Designing a minibinder against a Tn5 transposase dimerisation domain

The binder covers a largely helical surface of a Tn5 transposase dimerisation domain-containing protein from Planctomycetota. The patch mixes aromatic and aliphatic side chains with charged ones and extends into a proline-containing loop. All structures here are predicted, and every binding outcome is inferred from them rather than measured.

Target sequence: MIVAWRTLYTTRIGREFPDVSCESVFSANEWQPVYQLVMKEEPPAEPPKLRIMIRLIARLGGYIDRARDDEPGPDTTMRGMERLHDISACWISFGPKSQPLVT

Starting binder, 81 residues: MSDAEEMRRVARRIVREVLHEARRRGESRPEALEEIRRRMIEAFAELREEALRRGRDGDEVWIEAAETILEYEDLAKRALA

Predicted complex (target, then binder):
């Protein structure tokens, strides 16, 4: 339920303001783990543009399901938002990128 | 046994146990899924600490844990239909 509302909000803002920082919608504890899991690279120092982050979230939604012939779309984006919630919890609890100077 | 294989074994056990408890007690789907996530995060935090003590790369272990959590949470969601 909450994921569906958040998915709609994110999609709307991404359509209207694609070049704003993704931190306008997502916290660092949300976008950093998604970036690392999808790209298999260190998260960049600057947050990606929102349009980029939405694409990564959609890929997250299809990444685990690629054996099922994943396609980008509303279902994949919503699945990606659900997965973002779960991996953000992992990141906060025992993520490698807990930065001491912020807490 | 690799850390990734141990994580999968632990995840399978947690999913099995929580699904059994949820069916027996009539727990809701959100309650069962949250319990699975909570138990996996707790177990994998400990496994990561142990792996770090053996000199494993923390980024690699975190990625293994996160991928395992997503994989087995998805399995649990399908089983709970």
């Amino acid at each position: 339920m909450i994921v569906a509302w958040r998915t709609l909000y994110t999609t709307r803002i991404g359509r209207e303001f694609p070049d704003v920082s993704c931190e306008s919608v997502f916290s660092a504890n949300e976008w950093q783990p998604v970036y690392q899991l999808v790209m298999k690279e260190e998260p960049p120092a600057e947050p990606p543009k929102l349009r980029i982050m939405i694409r990564l979230i959609a890929r997250l939604g299809g990444y685990i399901d690629r054996a099922r012939d994943d396609e980008p779309g509303p279902d994949t984006t919503m699945r990606g938002m659900e997965r973002l919630h779960d991996i953000s919890a992992c990141w906060i609890s025992f993520g490698p990128k807990s930065q001491p100077l912020v807490t | 046994m690799s850390d990734a294989e141990e994580m999968r074994r632990v995840a399978r056990r947690i999913v099995r146990e929580v699904l059994h408890e949820a069916r027996r007690r009539g727990e809701s789907r959100p309650e069962a899924l949250e319990e699975i996530r909570r138990r996996m995060i707790e177990a994998f935090a400990e496994l990561r600490e142990e792996a770090l003590r053996r000199g494993r790369d923390g980024d690699e272990v975190w990625i293994e844990a996160a991928e395992t959590i997503l994989e087995y949470e998805d399995l649990a969601k399908r089983a709970l239909a």

The binder's helices 2 and 3 initially surround target F94, with binder W62 reaching across to target P33 and W91. Binder R37, E67, D74 and K77 form salt bridges with target D86, K40, R83 and E82, respectively. Each round mutates the best design so far and is compared with it.

Round 1. A45F/D74E is predicted to weaken binding and is dropped. The new helix 2 phenylalanine lies against target F94, as alanine did, and the helix 3 glutamate keeps the salt bridge to target R83. Neither larger side chain finds a new partner, and the contacts leave the decline unexplained.

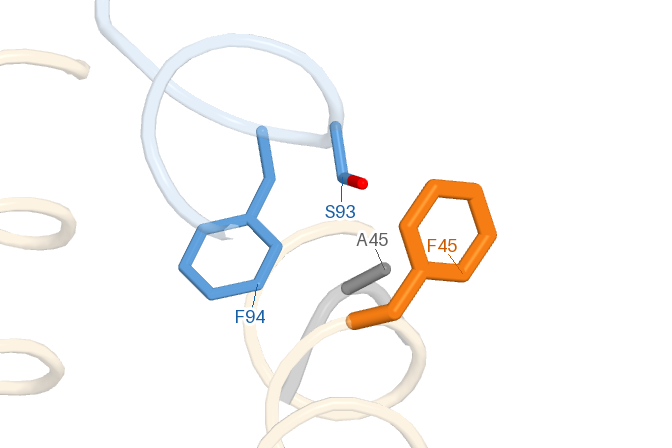
A45F beside target S93 and F94, with the old side chain gray, the new one orange and target residues blue. Each close-up shows one of several predicted models, with close polar atoms joined by dashes; only those that persist from model to model count as bonds in the text.

Round 2. D59G/I63V, both in helix 3, is predicted to improve binding and becomes the best design so far. Binder D59 rests on target P96 but lies near the similarly negative target E42, so glycine plausibly relieves repulsion. Meanwhile, valine at 63 meets target K40 where isoleucine met L37. Either mutation could be responsible.

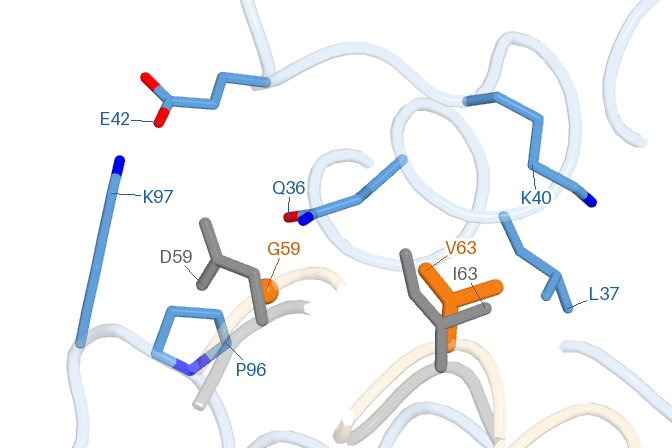
I63V and D59G with target Q36, L37, K40, E42 and P96.

Round 3. R48L/E49Y, in helix 2, is predicted to diminish binding sharply and is discarded. Leucine gives up arginine's hydrogen bond to the backbone of target F94, while keeping contact with that residue and reaching Q99. Tyrosine settles on target P100, which glutamate only grazed. Binder A45 loses target F94, but this mix of gains and losses offers no clear cause.

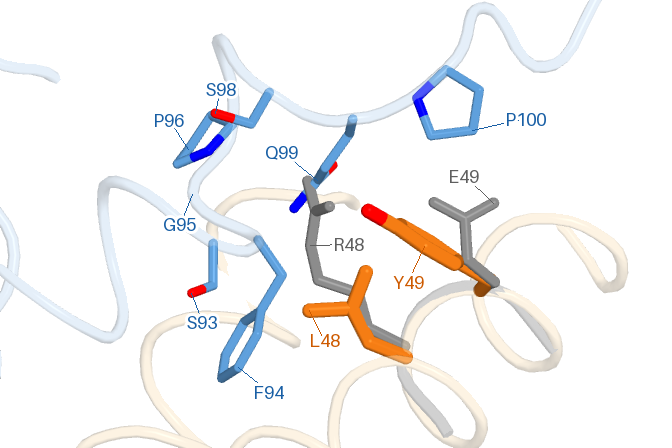
R48L and E49Y near target F94, Q99 and P100.

Round 4. R48A/W62F/A65G is predicted to strengthen binding and is carried forward. Alanine at 48, in helix 2, still touches target F94, so arginine's hydrogen bond appears dispensable. In helix 3, phenylalanine keeps tryptophan's contacts with target P33, C90, W91, F94 and G95, trading I87 and P96 for Q36, while glycine only brushes F94. Binder V63 gains target Q36 and L37. Smaller side chains may let the helices seat better, though no single mutation can be credited.

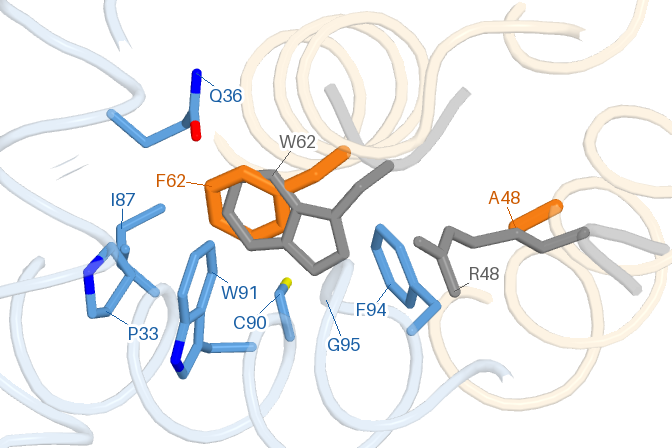
W62F and R48A among target P33, Q36, C90, W91 and F94.

Round 5. With A45I/E73H, binding is predicted to weaken, and the pair is set aside. Isoleucine in helix 2 presses on target S93, which alanine hardly reached. Histidine in helix 3 removes a negative charge near target D86 but finds no stable partner. As in round 1, extra bulk at binder position 45 accompanies a decline, hinting at limited room.

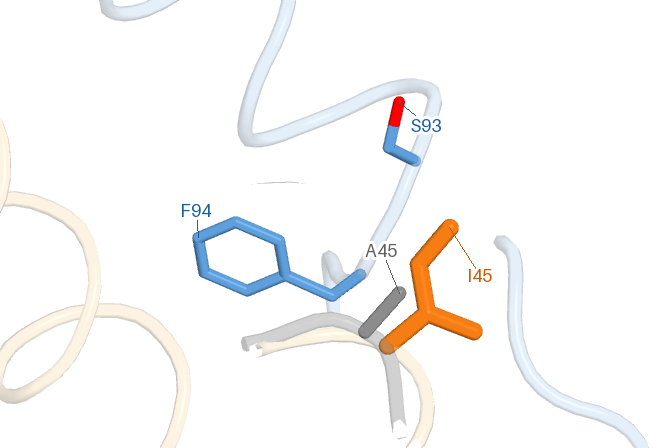
A45I next to target S93 and F94.

Round 6. R37Y/E49Q/E73A is predicted to leave binding essentially unchanged and is not kept. In helix 2, tyrosine replaces arginine's salt bridge to target D86 with a hydrogen bond, and glutamine skims target Q99. Alanine in helix 3 removes the like charge beside target D86. Lost attraction and relieved repulsion may cancel.

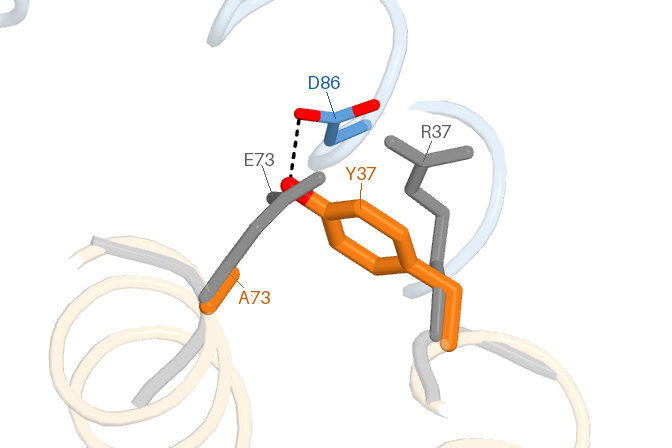
R37Y and E73A around target D86.

Round 7. L70P/E73Q, in helix 3, is predicted to impair binding severely and is rejected. Binder L70 normally nestles against target R83 and I87, but the variant cannot be placed on the target reliably. Proline lacks the backbone hydrogen a helix needs, making it a likelier cause than the glutamine near target D86.

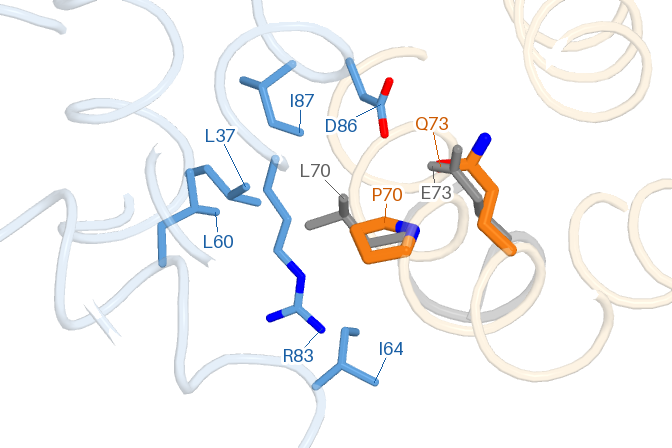
L70P and E73Q laid onto the earlier design's pose, near target R83, D86 and I87.

Round 8. F44L/R78T is predicted to weaken binding greatly and goes no further. Leucine in helix 2 still touches target F94, though binder I41 loses target A89. Position 78, in helix 3, has no lasting target contact before or after. This suggests that an aromatic ring at 44 suits target F94 better, although an indirect effect of threonine remains possible.

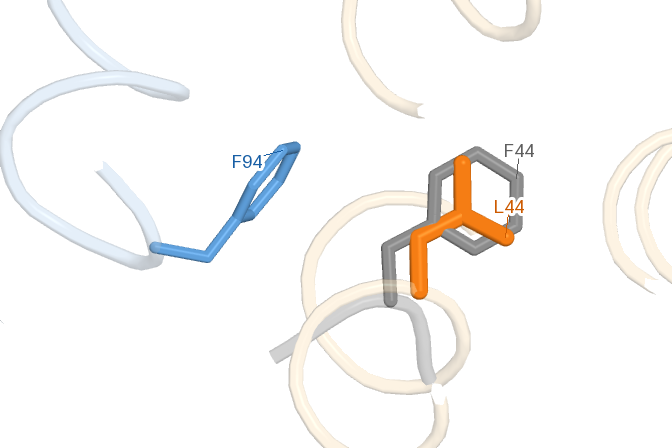
F44L against target F94.

Round 9. L52V/G58P is predicted to boost binding and becomes the best design so far. Valine in helix 2 preserves leucine's contact with target Q99, and proline rests on target P96, which glycine scarcely touched. Proline is well tolerated at the start of a helix, as here in helix 3, and may add both rigidity and nonpolar contact. Its share of the gain cannot be separated from valine's.

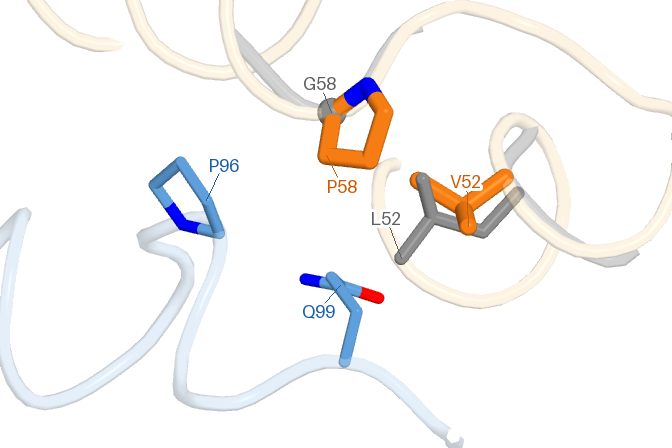
G58P and L52V with target P96 and Q99.

Round 10. E49D/E73Y is predicted to diminish binding, so neither mutation stays. The shorter aspartate in helix 2 loses faint contacts with target Q99 and P100, and tyrosine in helix 3 merely grazes target D86. Binder R37 fits less closely against target D86, and binder F62 loses target G95. These small losses may outweigh any relief of repulsion.

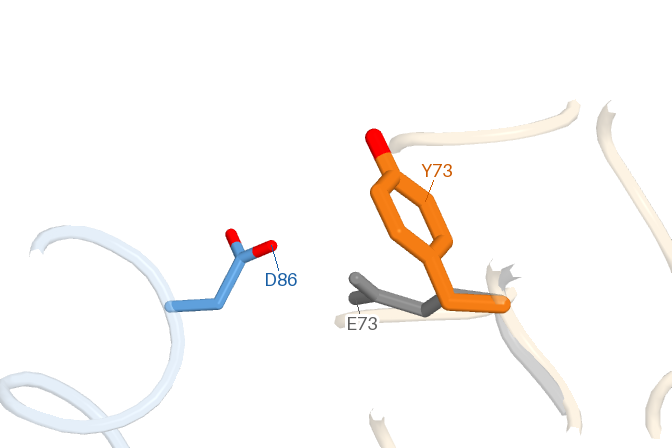
E73Y beside target D86.

Round 11. For R37N/L70Y, binding is predicted to weaken drastically, and the variant is abandoned. The binder adopts a different pose. Asparagine in helix 2 loses arginine's salt bridge to target D86, while tyrosine in helix 3 leaves target R83 and I87 and just brushes I2. Removing a charge pair and enlarging a packed leucine may together unseat the binder.

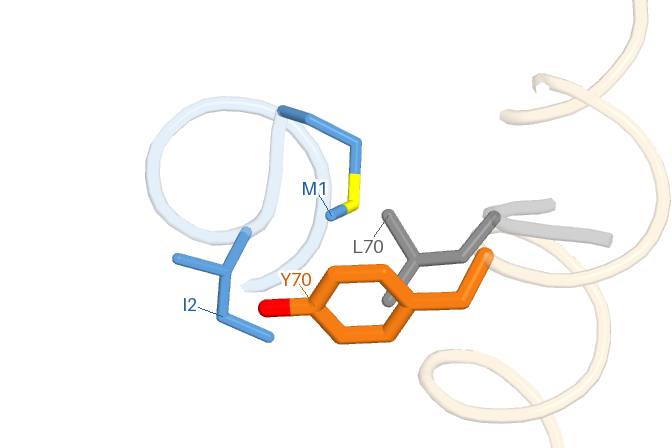
L70Y near target M1 and I2, with the old binder laid onto the new pose.

Round 12. F62I/E73N, in helix 3, is predicted to impair binding heavily and is dropped. No trustworthy placement emerges, so new contacts cannot be read. Branched isoleucine probably cannot reproduce the flat ring's broad contact from target P33 to W91 and F94, though asparagine near target D86 may also contribute.

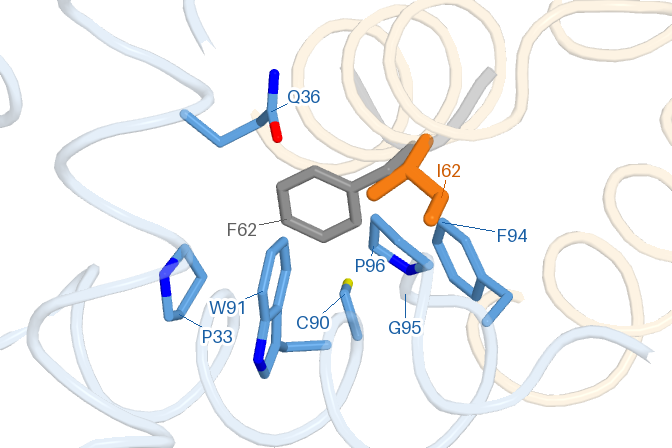
F62I laid onto the earlier design's pose, among target P33, C90, W91 and F94.

Round 13. F62A/E67T, also in helix 3, is predicted to diminish binding steeply and is discarded. Alanine retains only target W91 and F94 from the ring's partners. Threonine loses the salt bridge to target K40 and most contact with L37. Neighboring binder residues lose contacts too, suggesting a generally looser fit.

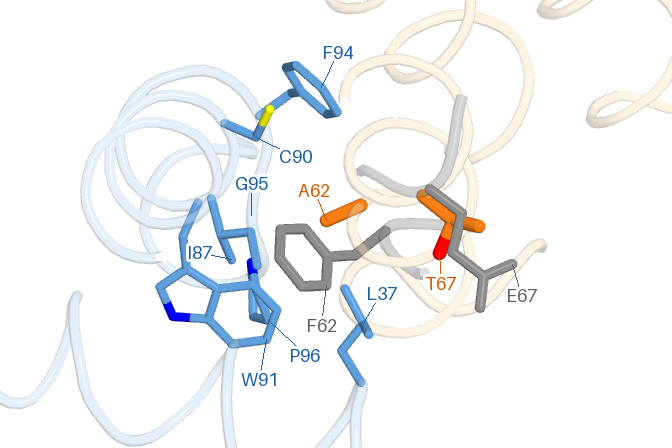
F62A and E67T with target L37, C90, W91 and F94.

Round 14. F62M/E73Q is predicted to weaken binding and is not adopted. In helix 3, methionine holds target P33, W91, F94 and G95 but loses Q36 and C90, while glutamine has little contact with target D86. A long nonpolar chain seems to replace the ring only partly, which fits a milder decline than in the alanine variant.

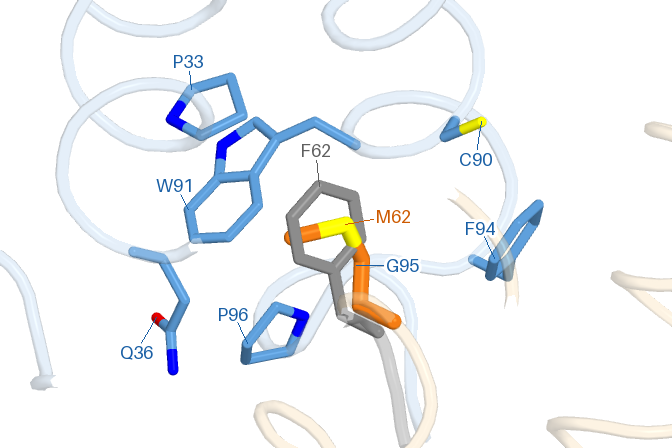
F62M among target P33, Q36, C90, W91 and F94.

Round 15. I41Q/L70K is predicted to impair binding greatly and is rejected. The variant has no dependable position on the target. Binder I41 in helix 2 normally covers target A89 and C90, and binder L70 in helix 3 covers target R83 and I87. Polar replacements probably suit these spots poorly, and lysine may also repel target R83.

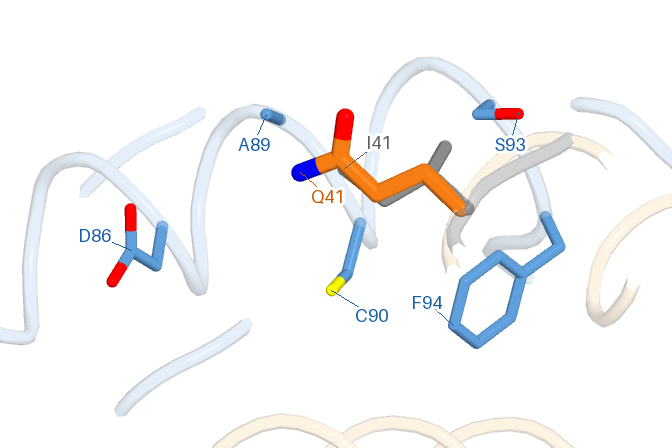
I41Q laid onto the earlier design's pose, near target A89, C90 and F94.

Round 16. With V52T/F62S, binding is predicted to diminish sharply, and both mutations are dropped. Threonine in helix 2 loses target Q99. Serine in helix 3 hydrogen-bonds to the backbone of target C90 and W91 and still touches F94, but loses P33, Q36 and G95. The new polar bonds apparently cannot repay the lost packing.

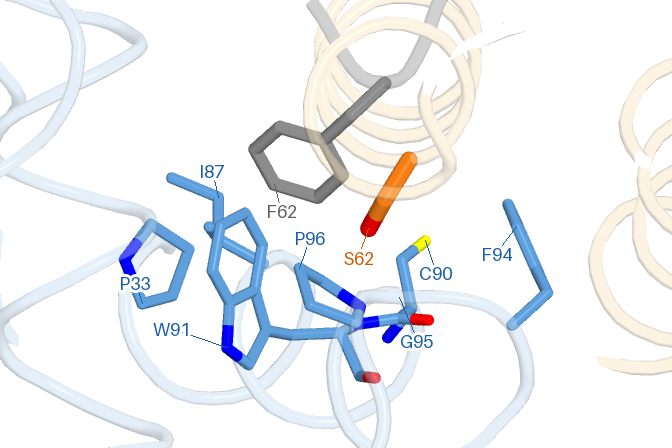
F62S with target P33, C90, W91 and F94.

Round 17. P58I/E67L/I69F, all in helix 3, is predicted to weaken binding substantially and is set aside. Isoleucine keeps target P96 and adds G95. Leucine keeps target L37 and reaches Y63, but forfeits the K40 salt bridge. Phenylalanine keeps target C90 while exchanging F94 for the charged D86, a poorer match for a nonpolar ring. Any of the three could contribute.

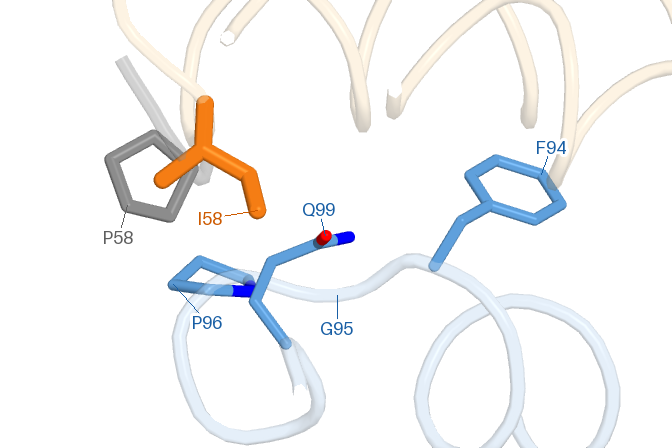
P58I near target G95, P96 and Q99.

The best design overall comes from round 9 and combines R48A, L52V, G58P, D59G, W62F, I63V and A65G. It has a confidently modelled interface and is predicted to bind far more strongly than the starting design.

Final binder: MSDAEEMRRVARRIVREVLHEARRRGESRPEALEEIRRRMIEAFAELAEEAVRRGRDPGEVFVEGAETILEYEDLAKRALA

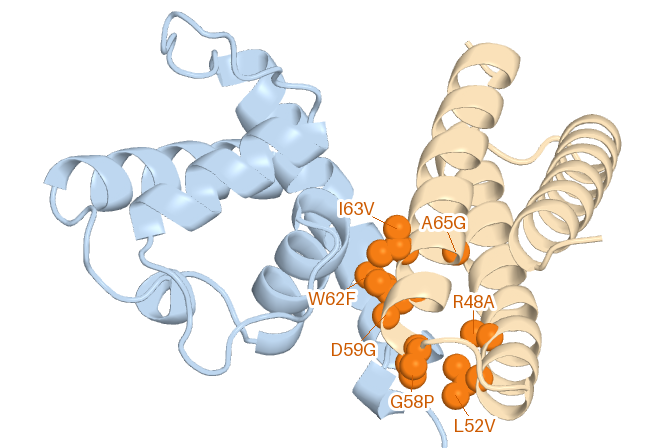
The final complex, with the target pale blue, the binder pale orange and side chains that differ from the start as orange spheres.

Since mutations always come in groups, preferences at single positions remain inferences. The predictions favor an aromatic center, with binder F62 against target P33, C90, W91 and F94, and binder F44 against target F94. Around it they favor aliphatic side chains: binder I41 on target A89 and C90, I69 on C90 and F94, and L70 on R83 and I87. Compact residues suit binder positions 45, 48, 52, 59, 63 and 65, and proline at 58 suits target P96.

At the rim, the predictions favor keeping binder R37, E67 and D74 paired with target D86, K40 and R83, although tyrosine at 37 is tolerated in one combination. They argue against an acid near target E42, yet no variant that replaces binder E73 near target D86 comes out ahead. They also discourage extra bulk at binder 45, nonaromatic residues at 62, polar residues at 41 and 70, and proline in the middle of helix 3.